# Substitutions in a minibinder against a DUF721 domain-containing protein

The target is a DUF721 domain-containing protein from Bacteroidota.

Target sequence: MQKKNSQPISKAMSDFFSANSELKMKLAEYRAVNGWNEVLGEGVSKYTRNVYFRRNILYVQLSSAVLRAELLMNKKGLIDKINEYAESPVVKDIVLR

Starting binder, the first template: SERARRRERRRLDREIVSLQDQMQAVMDQILAEAASAEASGARIGRLLRRYLRLDRRSDRAADAFDAA

Backbone model:
């Protein structure tokens, strides 16, 4: 019997994610990368050239030095917002380039 | 030579960006599979292995960039 699933994840897949800590961790990292653009809005994403994650650090290339300086003033707040979106404290620092 | 180092850094930067894009796409596929009524743990496992290979390549490229 085929389950018609309007939900994001089936029970079988939810159980798989729960049992696979590496997938769960990588999902949190994926969400952190996406979180940069989703949390900070169009005003920031328009100047964001690249975002990637490595060893608990989110690296962001920005095309505006003024924006970079402005965001550095509240780095802690950025980290908190990104980790909230990721649903895990996966980001320990943000490097703005 | 300095010109050669600059070319290598630019190559590595492009590689890192490309690998990150591919990793995002693979995770998109994992999530789409997980949301499917016909979801397959075996397919998700294969996609995860591909993700991890890209992740290792990205780490190596980033290390090389730092060293260049």
């Amino acid at each position: 019997m085929q389950k018609k699933n309007s939900q994001p994840i089936s029970k079988a897949m939810s159980d798989f994610f729960s049992a696979n800590s590496e997938l769960k961790m990588k999902l949190a990292e994926y969400r952190a990368v996406n979180g940069w653009n989703e949390v900070l809005g169009e005003g920031v994403s328009k100047y964001t050239r690249n975002v990637y994650f490595r060893r608990n650090i989110l690296y962001v290339q920005l095309s505006s030095a003024v924006l970079r300086a402005e965001l550095l003033m509240n780095k802690k707040g950025l980290i908190d917002k990104i980790n909230e979106y990721a649903e895990s404290p996966v980001v320990k620092d943000i490097v703005l380039r | 030579s300095e010109r050669a180092r600059r070319r290598e850094r630019r190559r590595l930067d492009r590689e890192i960006v490309s690998l990150q894009d591919q990793m995002q796409a693979v995770m998109d596929q994992i999530l789409a599979e997980a949301a499917s009524a016909e979801a397959s743990g075996a397919r998700i496992g294969r996609l995860l292995r591909r993700y991890l290979r890209l992740d290792r390549r990205s780490d190596r490229a980033a290390d090389a960039f730092d060293a260049a």

All structures and binding outcomes given here are computed predictions, not measurements.

1. The pair L31W and I44F is likely to be highly detrimental to binding, relative to the template. In the template, L31 on binder helix 1 rests against target L27 and Y30, while I44 on helix 2 meets target M13 and F16. The variant cannot be placed reliably on the target. The larger rings may overfill these hydrophobic sites, but the trial does not separate their effects. The template is kept.

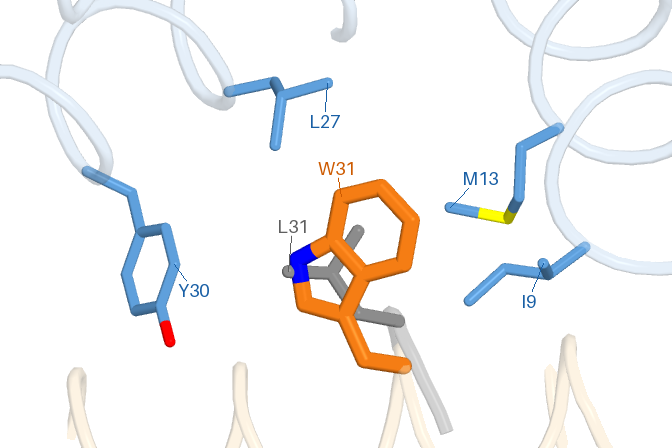
L31W is shown with target I9, M13, L27 and Y30, with the old side chain in gray, the new one in orange and the target residues in blue. Each close-up shows one of several predicted models, with close polar atoms joined by dashes; the text follows the consensus of the predictions, so the two can differ.

2. The variant with A35V and E38V is predicted to be about as good a binder as the template. Binder position 35 ends helix 1 and position 38 lies in the following loop. Neither makes lasting contact with the target before or after substitution, so the valines presumably have no target surface to cover. Neither is carried forward.

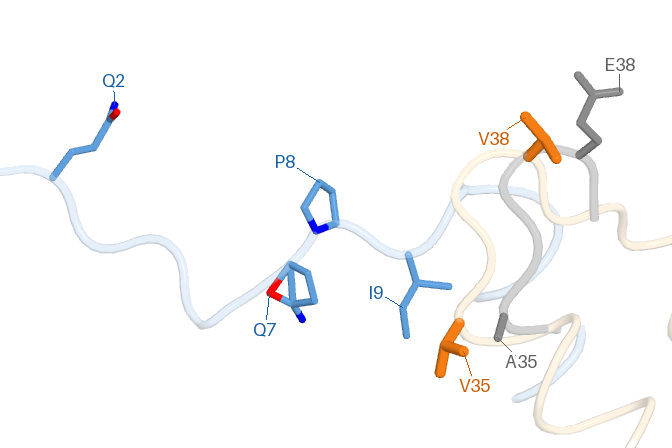
A35V and E38V are shown with target Q2, Q7, P8 and I9.

3. Variant D28F is modelled as affinity-preserving. On binder helix 1, D28 lies against target Y30 and forms a hydrogen bond with it, whereas phenylalanine only grazes that residue. Elsewhere, binder A39 gains contact with target F16, and binder M27 loses target L23. The hydrogen bond appears dispensable, or its loss is offset. The template keeps D28.

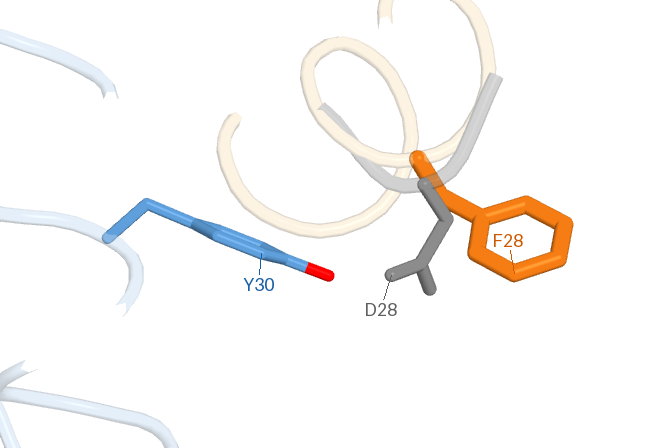
D28F is shown beside target Y30.

4. With L52E, predicted binding weakens. L52, on binder helix 2, lies against target E22 and K26, whose side chains offer nonpolar stems beneath their charged tips. Glutamate gives up this packing and puts a negative charge near target E22. Repulsion and lost packing plausibly explain the decline, which occurs despite a new salt bridge between binder D13 and target R97. L52 stays.

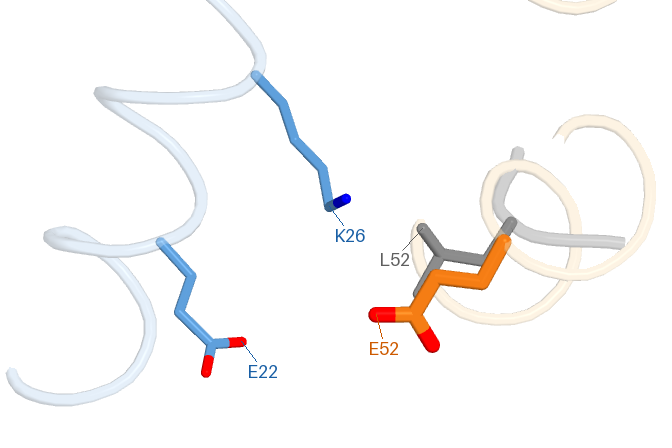
L52E is shown with target E22 and K26.

5. Binding under A34F is expected to be preserved. A34, late in binder helix 1, touches target M13 and F17, while the phenylalanine reaches target A12, M13 and F16. Binder L31 gains target M13, and binder M27 exchanges target L23, K26 and L27 for F17. The ring seems to redistribute hydrophobic packing without a net gain, and it is not adopted.

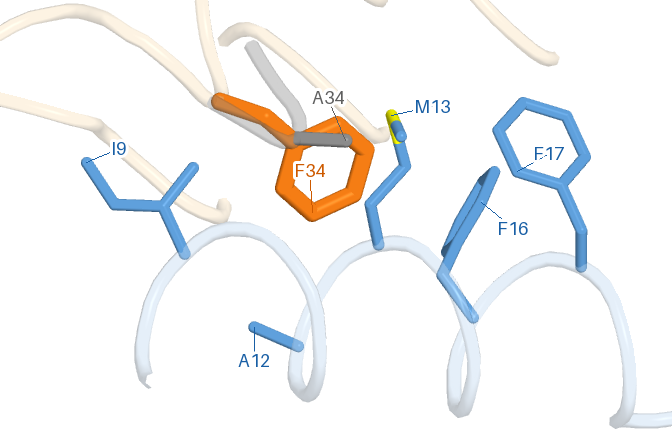
A34F is shown with target I9, A12, M13, F16 and F17.

6. L31F together with S36N is likely to be very harmful to binding. Binder loop position 36 stays clear of the target with either side chain. Binder F31 keeps the leucine's partners, target L27 and Y30, and adds M13, but binder V17 loses target N50 and binder M27 loses target K26. One interpretation is that the bulky ring disturbs the seating of helix 1, although S36N is not tested separately. Both substitutions are dropped.

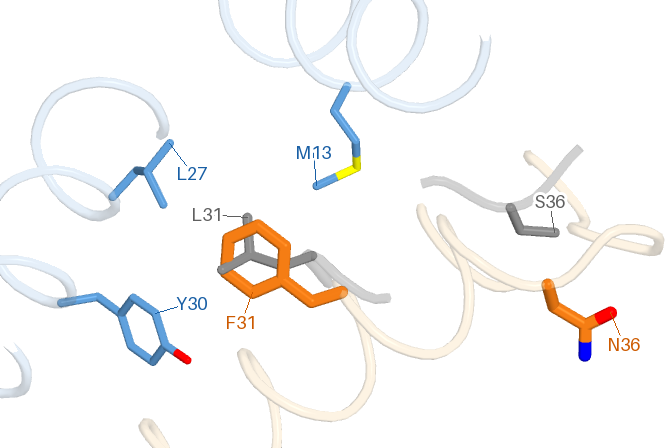
L31F and S36N are shown with target M13, L27 and Y30.

7. The A37L variant is computed to bind about as well as the template. Neither alanine nor leucine at this binder loop position holds a contact with the target. A larger hydrophobic side chain generally helps only when it has a surface to bury itself against, and this one apparently finds none. The template is unchanged.

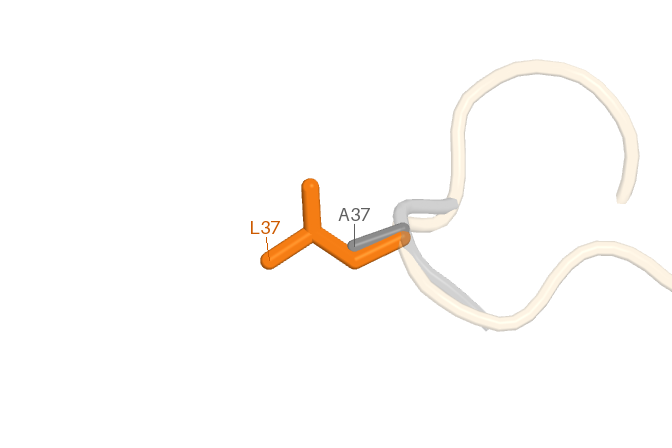
A37L is shown with the old binder laid onto the new pose and no target residue near enough to be drawn.

8. Variant L31S is predicted to be strongly affinity-lowering. The small, polar serine on binder helix 1 cannot maintain the leucine's contacts with target L27 and Y30, and binder M27 and I30 both lose target L23. Because this substitution is made alone, the decline can be assigned to position 31. The leucine probably fills a hydrophobic site and helps hold its neighbours against the target. It remains in the template.

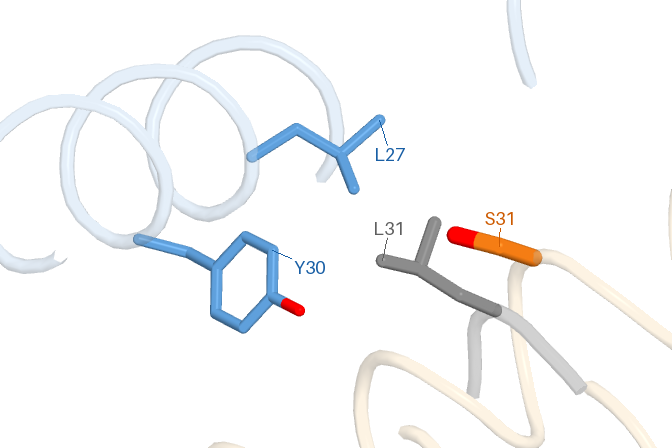
L31S is shown with target L27 and Y30.

9. With I16V and L48E, predicted binding holds steady. On binder helix 1, the shorter V16 still meets target Y52. On helix 2, E48 keeps the leucine's contact with target L23 and adds a hydrogen bond to target N20. The binder settles differently: its D13 pairs with target R97, its V17 gains target Y52, and its L52 loses target K26. Glutamate may be tolerated here because both its stem and its tip find partners. Neither substitution is kept.

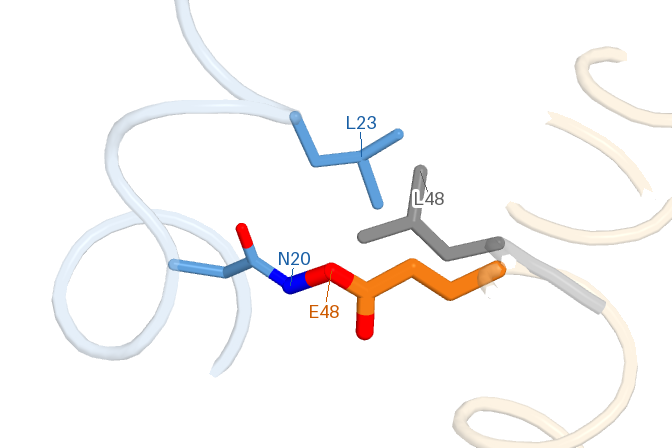
L48E is shown with target N20 and L23.

10. Binding under L31F and A37R is expected to be severely impaired. Binder loop position 37 remains out of contact. This time binder F31 retains target L27 but not Y30, while binder M27 loses target K26 and binder I30 loses target L23. L31F has now accompanied a large decline alongside two different loop substitutions, which suggests, without isolating it, that the ring fits poorly. The template stands.

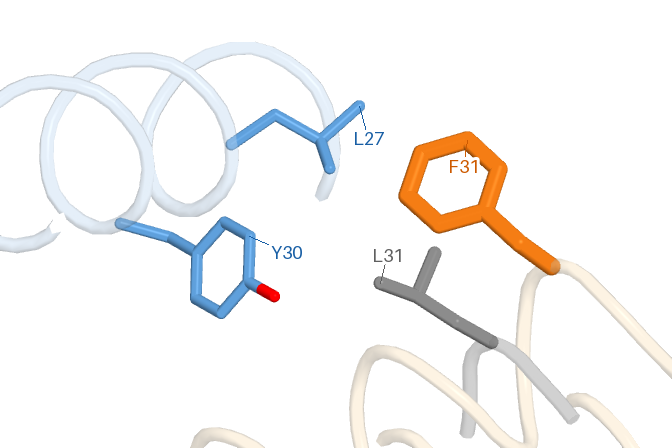
L31F is shown with target L27 and Y30.

11. A37Q is likely to be neutral for binding, relative to the template. Glutamine can donate and accept hydrogen bonds, yet like alanine it forms no persistent contact with the target from this binder loop. Taken with A37L, the result suggests that the position accepts polar and nonpolar side chains alike. A37 is retained.

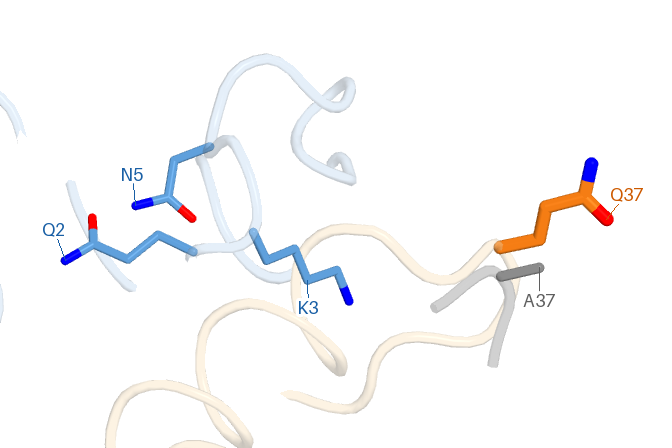
A37Q is shown with target Q2, K3 and N5.

12. The variant with L31M and I44F is predicted to be a worse binder than the template. Binder M31 touches target L27 but no longer Y30, while binder F44 adds target F17 to M13 and F16. The binder moves, bringing its L48 to target F16 and its D13 into a salt bridge with target R97. Meanwhile its M27 and I30 leave target L23, and its L52 leaves target K26. The new contacts apparently do not repay those lost, though either substitution could be responsible. Both are set aside.

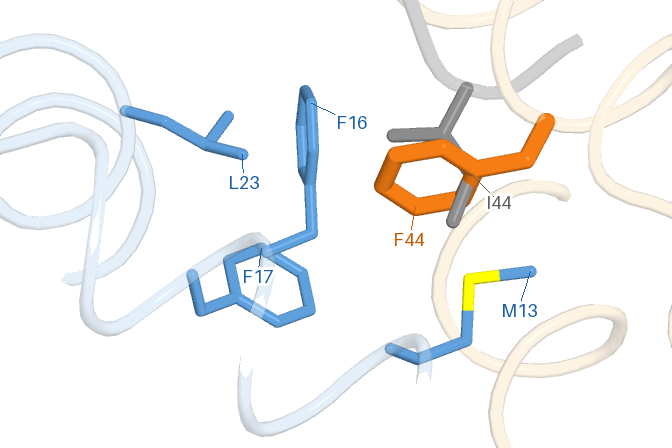
I44F is shown with target M13, F16, F17 and L23.

13. Variant Q24L is computed to preserve affinity. On binder helix 1, Q24 rests against target Y30 and forms a hydrogen bond with target N34. Leucine cannot make that bond, but it lies against target Y30 and V33. Nonpolar contact may roughly balance the lost polar interaction. The template keeps Q24.

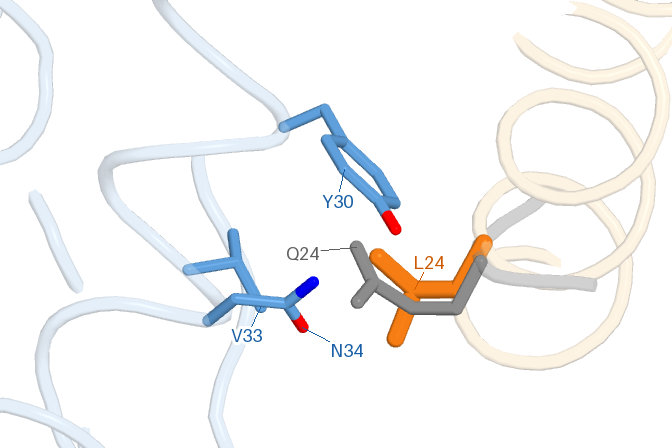
Q24L is shown with target Y30, V33 and N34.

14. With D13T and M27L, predicted binding weakens sharply. Both positions are on binder helix 1, where D13 only brushes target Q61 but M27 nestles among target L23, K26, L27 and Y30. The variant has no dependable placement, so its contacts cannot explain the result. Branched leucine may fit poorly where flexible methionine sits, but an effect of D13T cannot be excluded. Neither is carried forward.

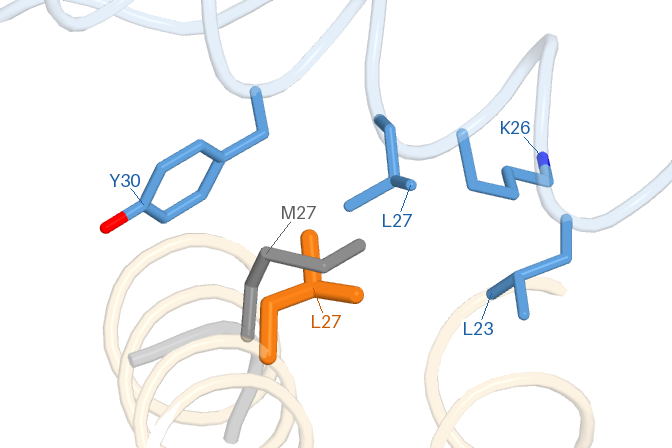
M27L is shown with target L23, K26, L27 and Y30.

15. Binding under D55E is predicted to be improved. Both acids at this position on binder helix 2 form a salt bridge with target K26, and glutamate's extra methylene may allow a more comfortable reach to the lysine. The contacts alone do not explain the gain, since E55 also approaches the negatively charged target E29, binder M27 loses target L23, and binder D59 loses its salt bridge with target R54. The D55E variant becomes the template.

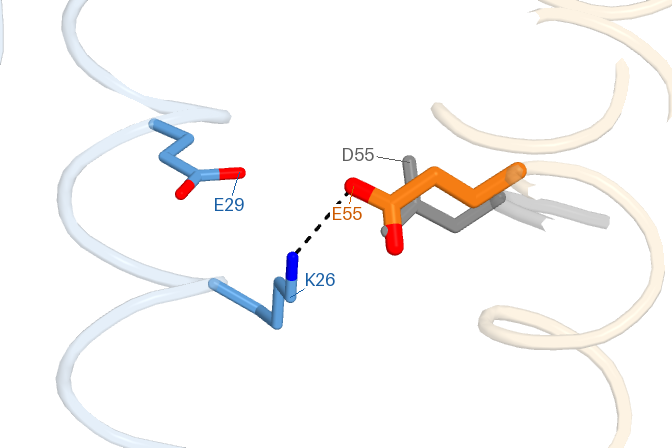
D55E is shown with target K26 and E29.

16. D63E is likely to be neutral for binding, relative to the new template. Further along binder helix 2, either acid forms salt bridges with target R54 and R55. Aspartate already reaches these long, flexible arginines, so extra length seems to add nothing here. The template keeps D63 alongside E55.

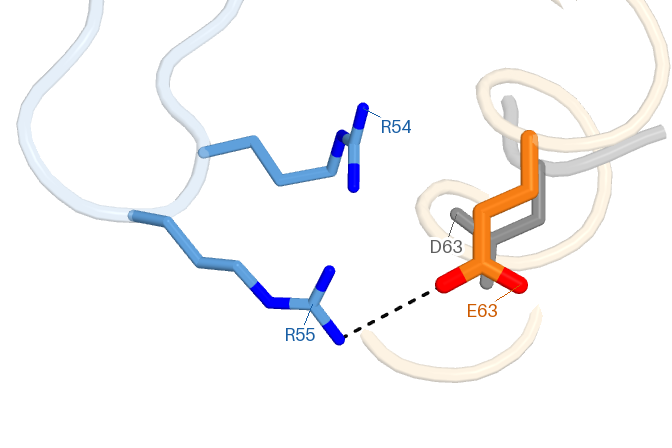
D63E is shown with target R54 and R55.

17. The variant with Q24N and A62G is modelled as a better binder than the template. On binder helix 1, the shorter N24 keeps target Y30 but gives up target V33 and the hydrogen bond to target N34, while binder Q20 takes up contact with V33. On helix 2, glycine at 62 scarcely reaches target R54, against which the alanine rested. Smaller residues might let the helices settle more favorably, but the contacts give no clear cause, and neither substitution can be credited alone. Both join D55E in the template.

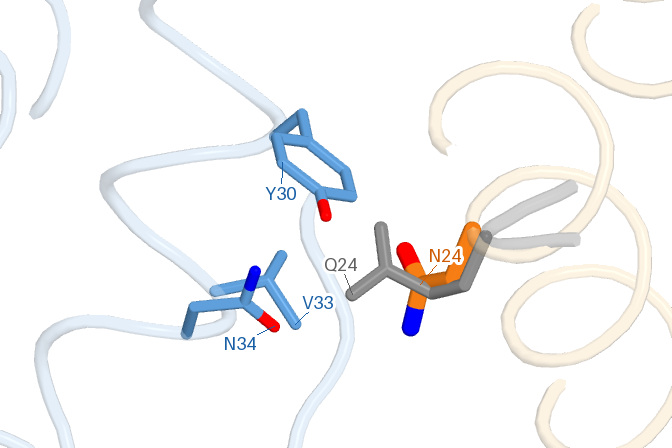
Q24N is shown with target Y30, V33 and N34.

18. Variant Y51L is predicted to be affinity-preserving. On binder helix 2, leucine lies against target K26 as tyrosine does, although neighbouring binder L52 loses its contact with that lysine. The site appears to accept nonpolar bulk without requiring a ring or a hydroxyl group. The template keeps Y51.

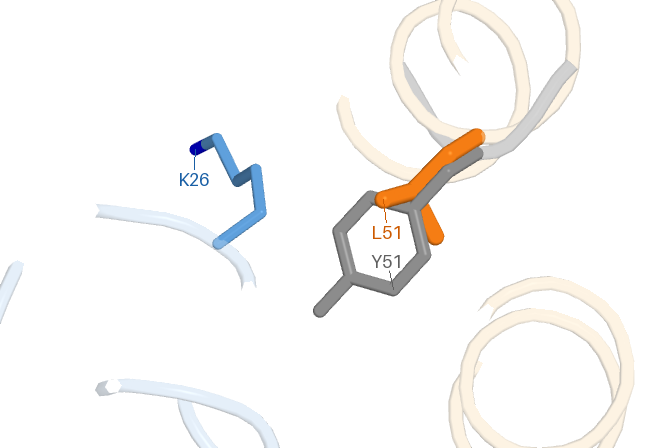
Y51L is shown beside target K26.

The best design overall carries Q24N, D55E and A62G. It is predicted to bind far better than the starting binder, and its interface is modelled with confidence.

Final sequence: SERARRRERRRLDREIVSLQDQMNAVMDQILAEAASAEASGARIGRLLRRYLRLERRSDRAGDAFDAA

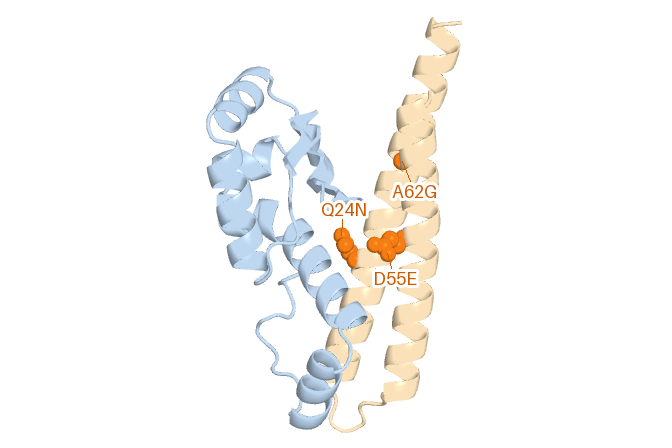
The whole final complex is shown with the target in pale blue, the binder in pale orange and the side chains that differ from the start as orange spheres.

The predictions favor a binder that covers the target's hydrophobic helical surface with nonpolar side chains of closely matched size. Binder L31, which meets target F17, L27 and Y30 in the final design, is the clearest case. Serine alone is very costly there, and every combination containing tryptophan, phenylalanine or methionine at 31 also fares worse. Binder M27, against target K26, L27 and Y30, and binder I44, against target F16, are prudent to keep, although both are tested only in paired substitutions. Binder I30, A34, A39 and L48 complete this patch, while I16, V17 and Q20 extend the interface to the target strand around Y52.

Along helix 2, the predictions favor acids facing the target's basic residues: glutamate at binder 55 for target K26, and either acid at binder 63 for target R54 and R55, with the untested binder D66 also pairing with R54. Tyrosine or leucine serves at binder 51, and the smaller binder residues N24 and G62 are favored as a pair. The changes to avoid are replacing binder L31, combining D13T with M27L, and placing glutamate at binder 52 beside target E22. Added bulk at binder 28 or 34 brings no predicted gain, nor do the substitutions tried at binder 35 to 38, which do not engage the target.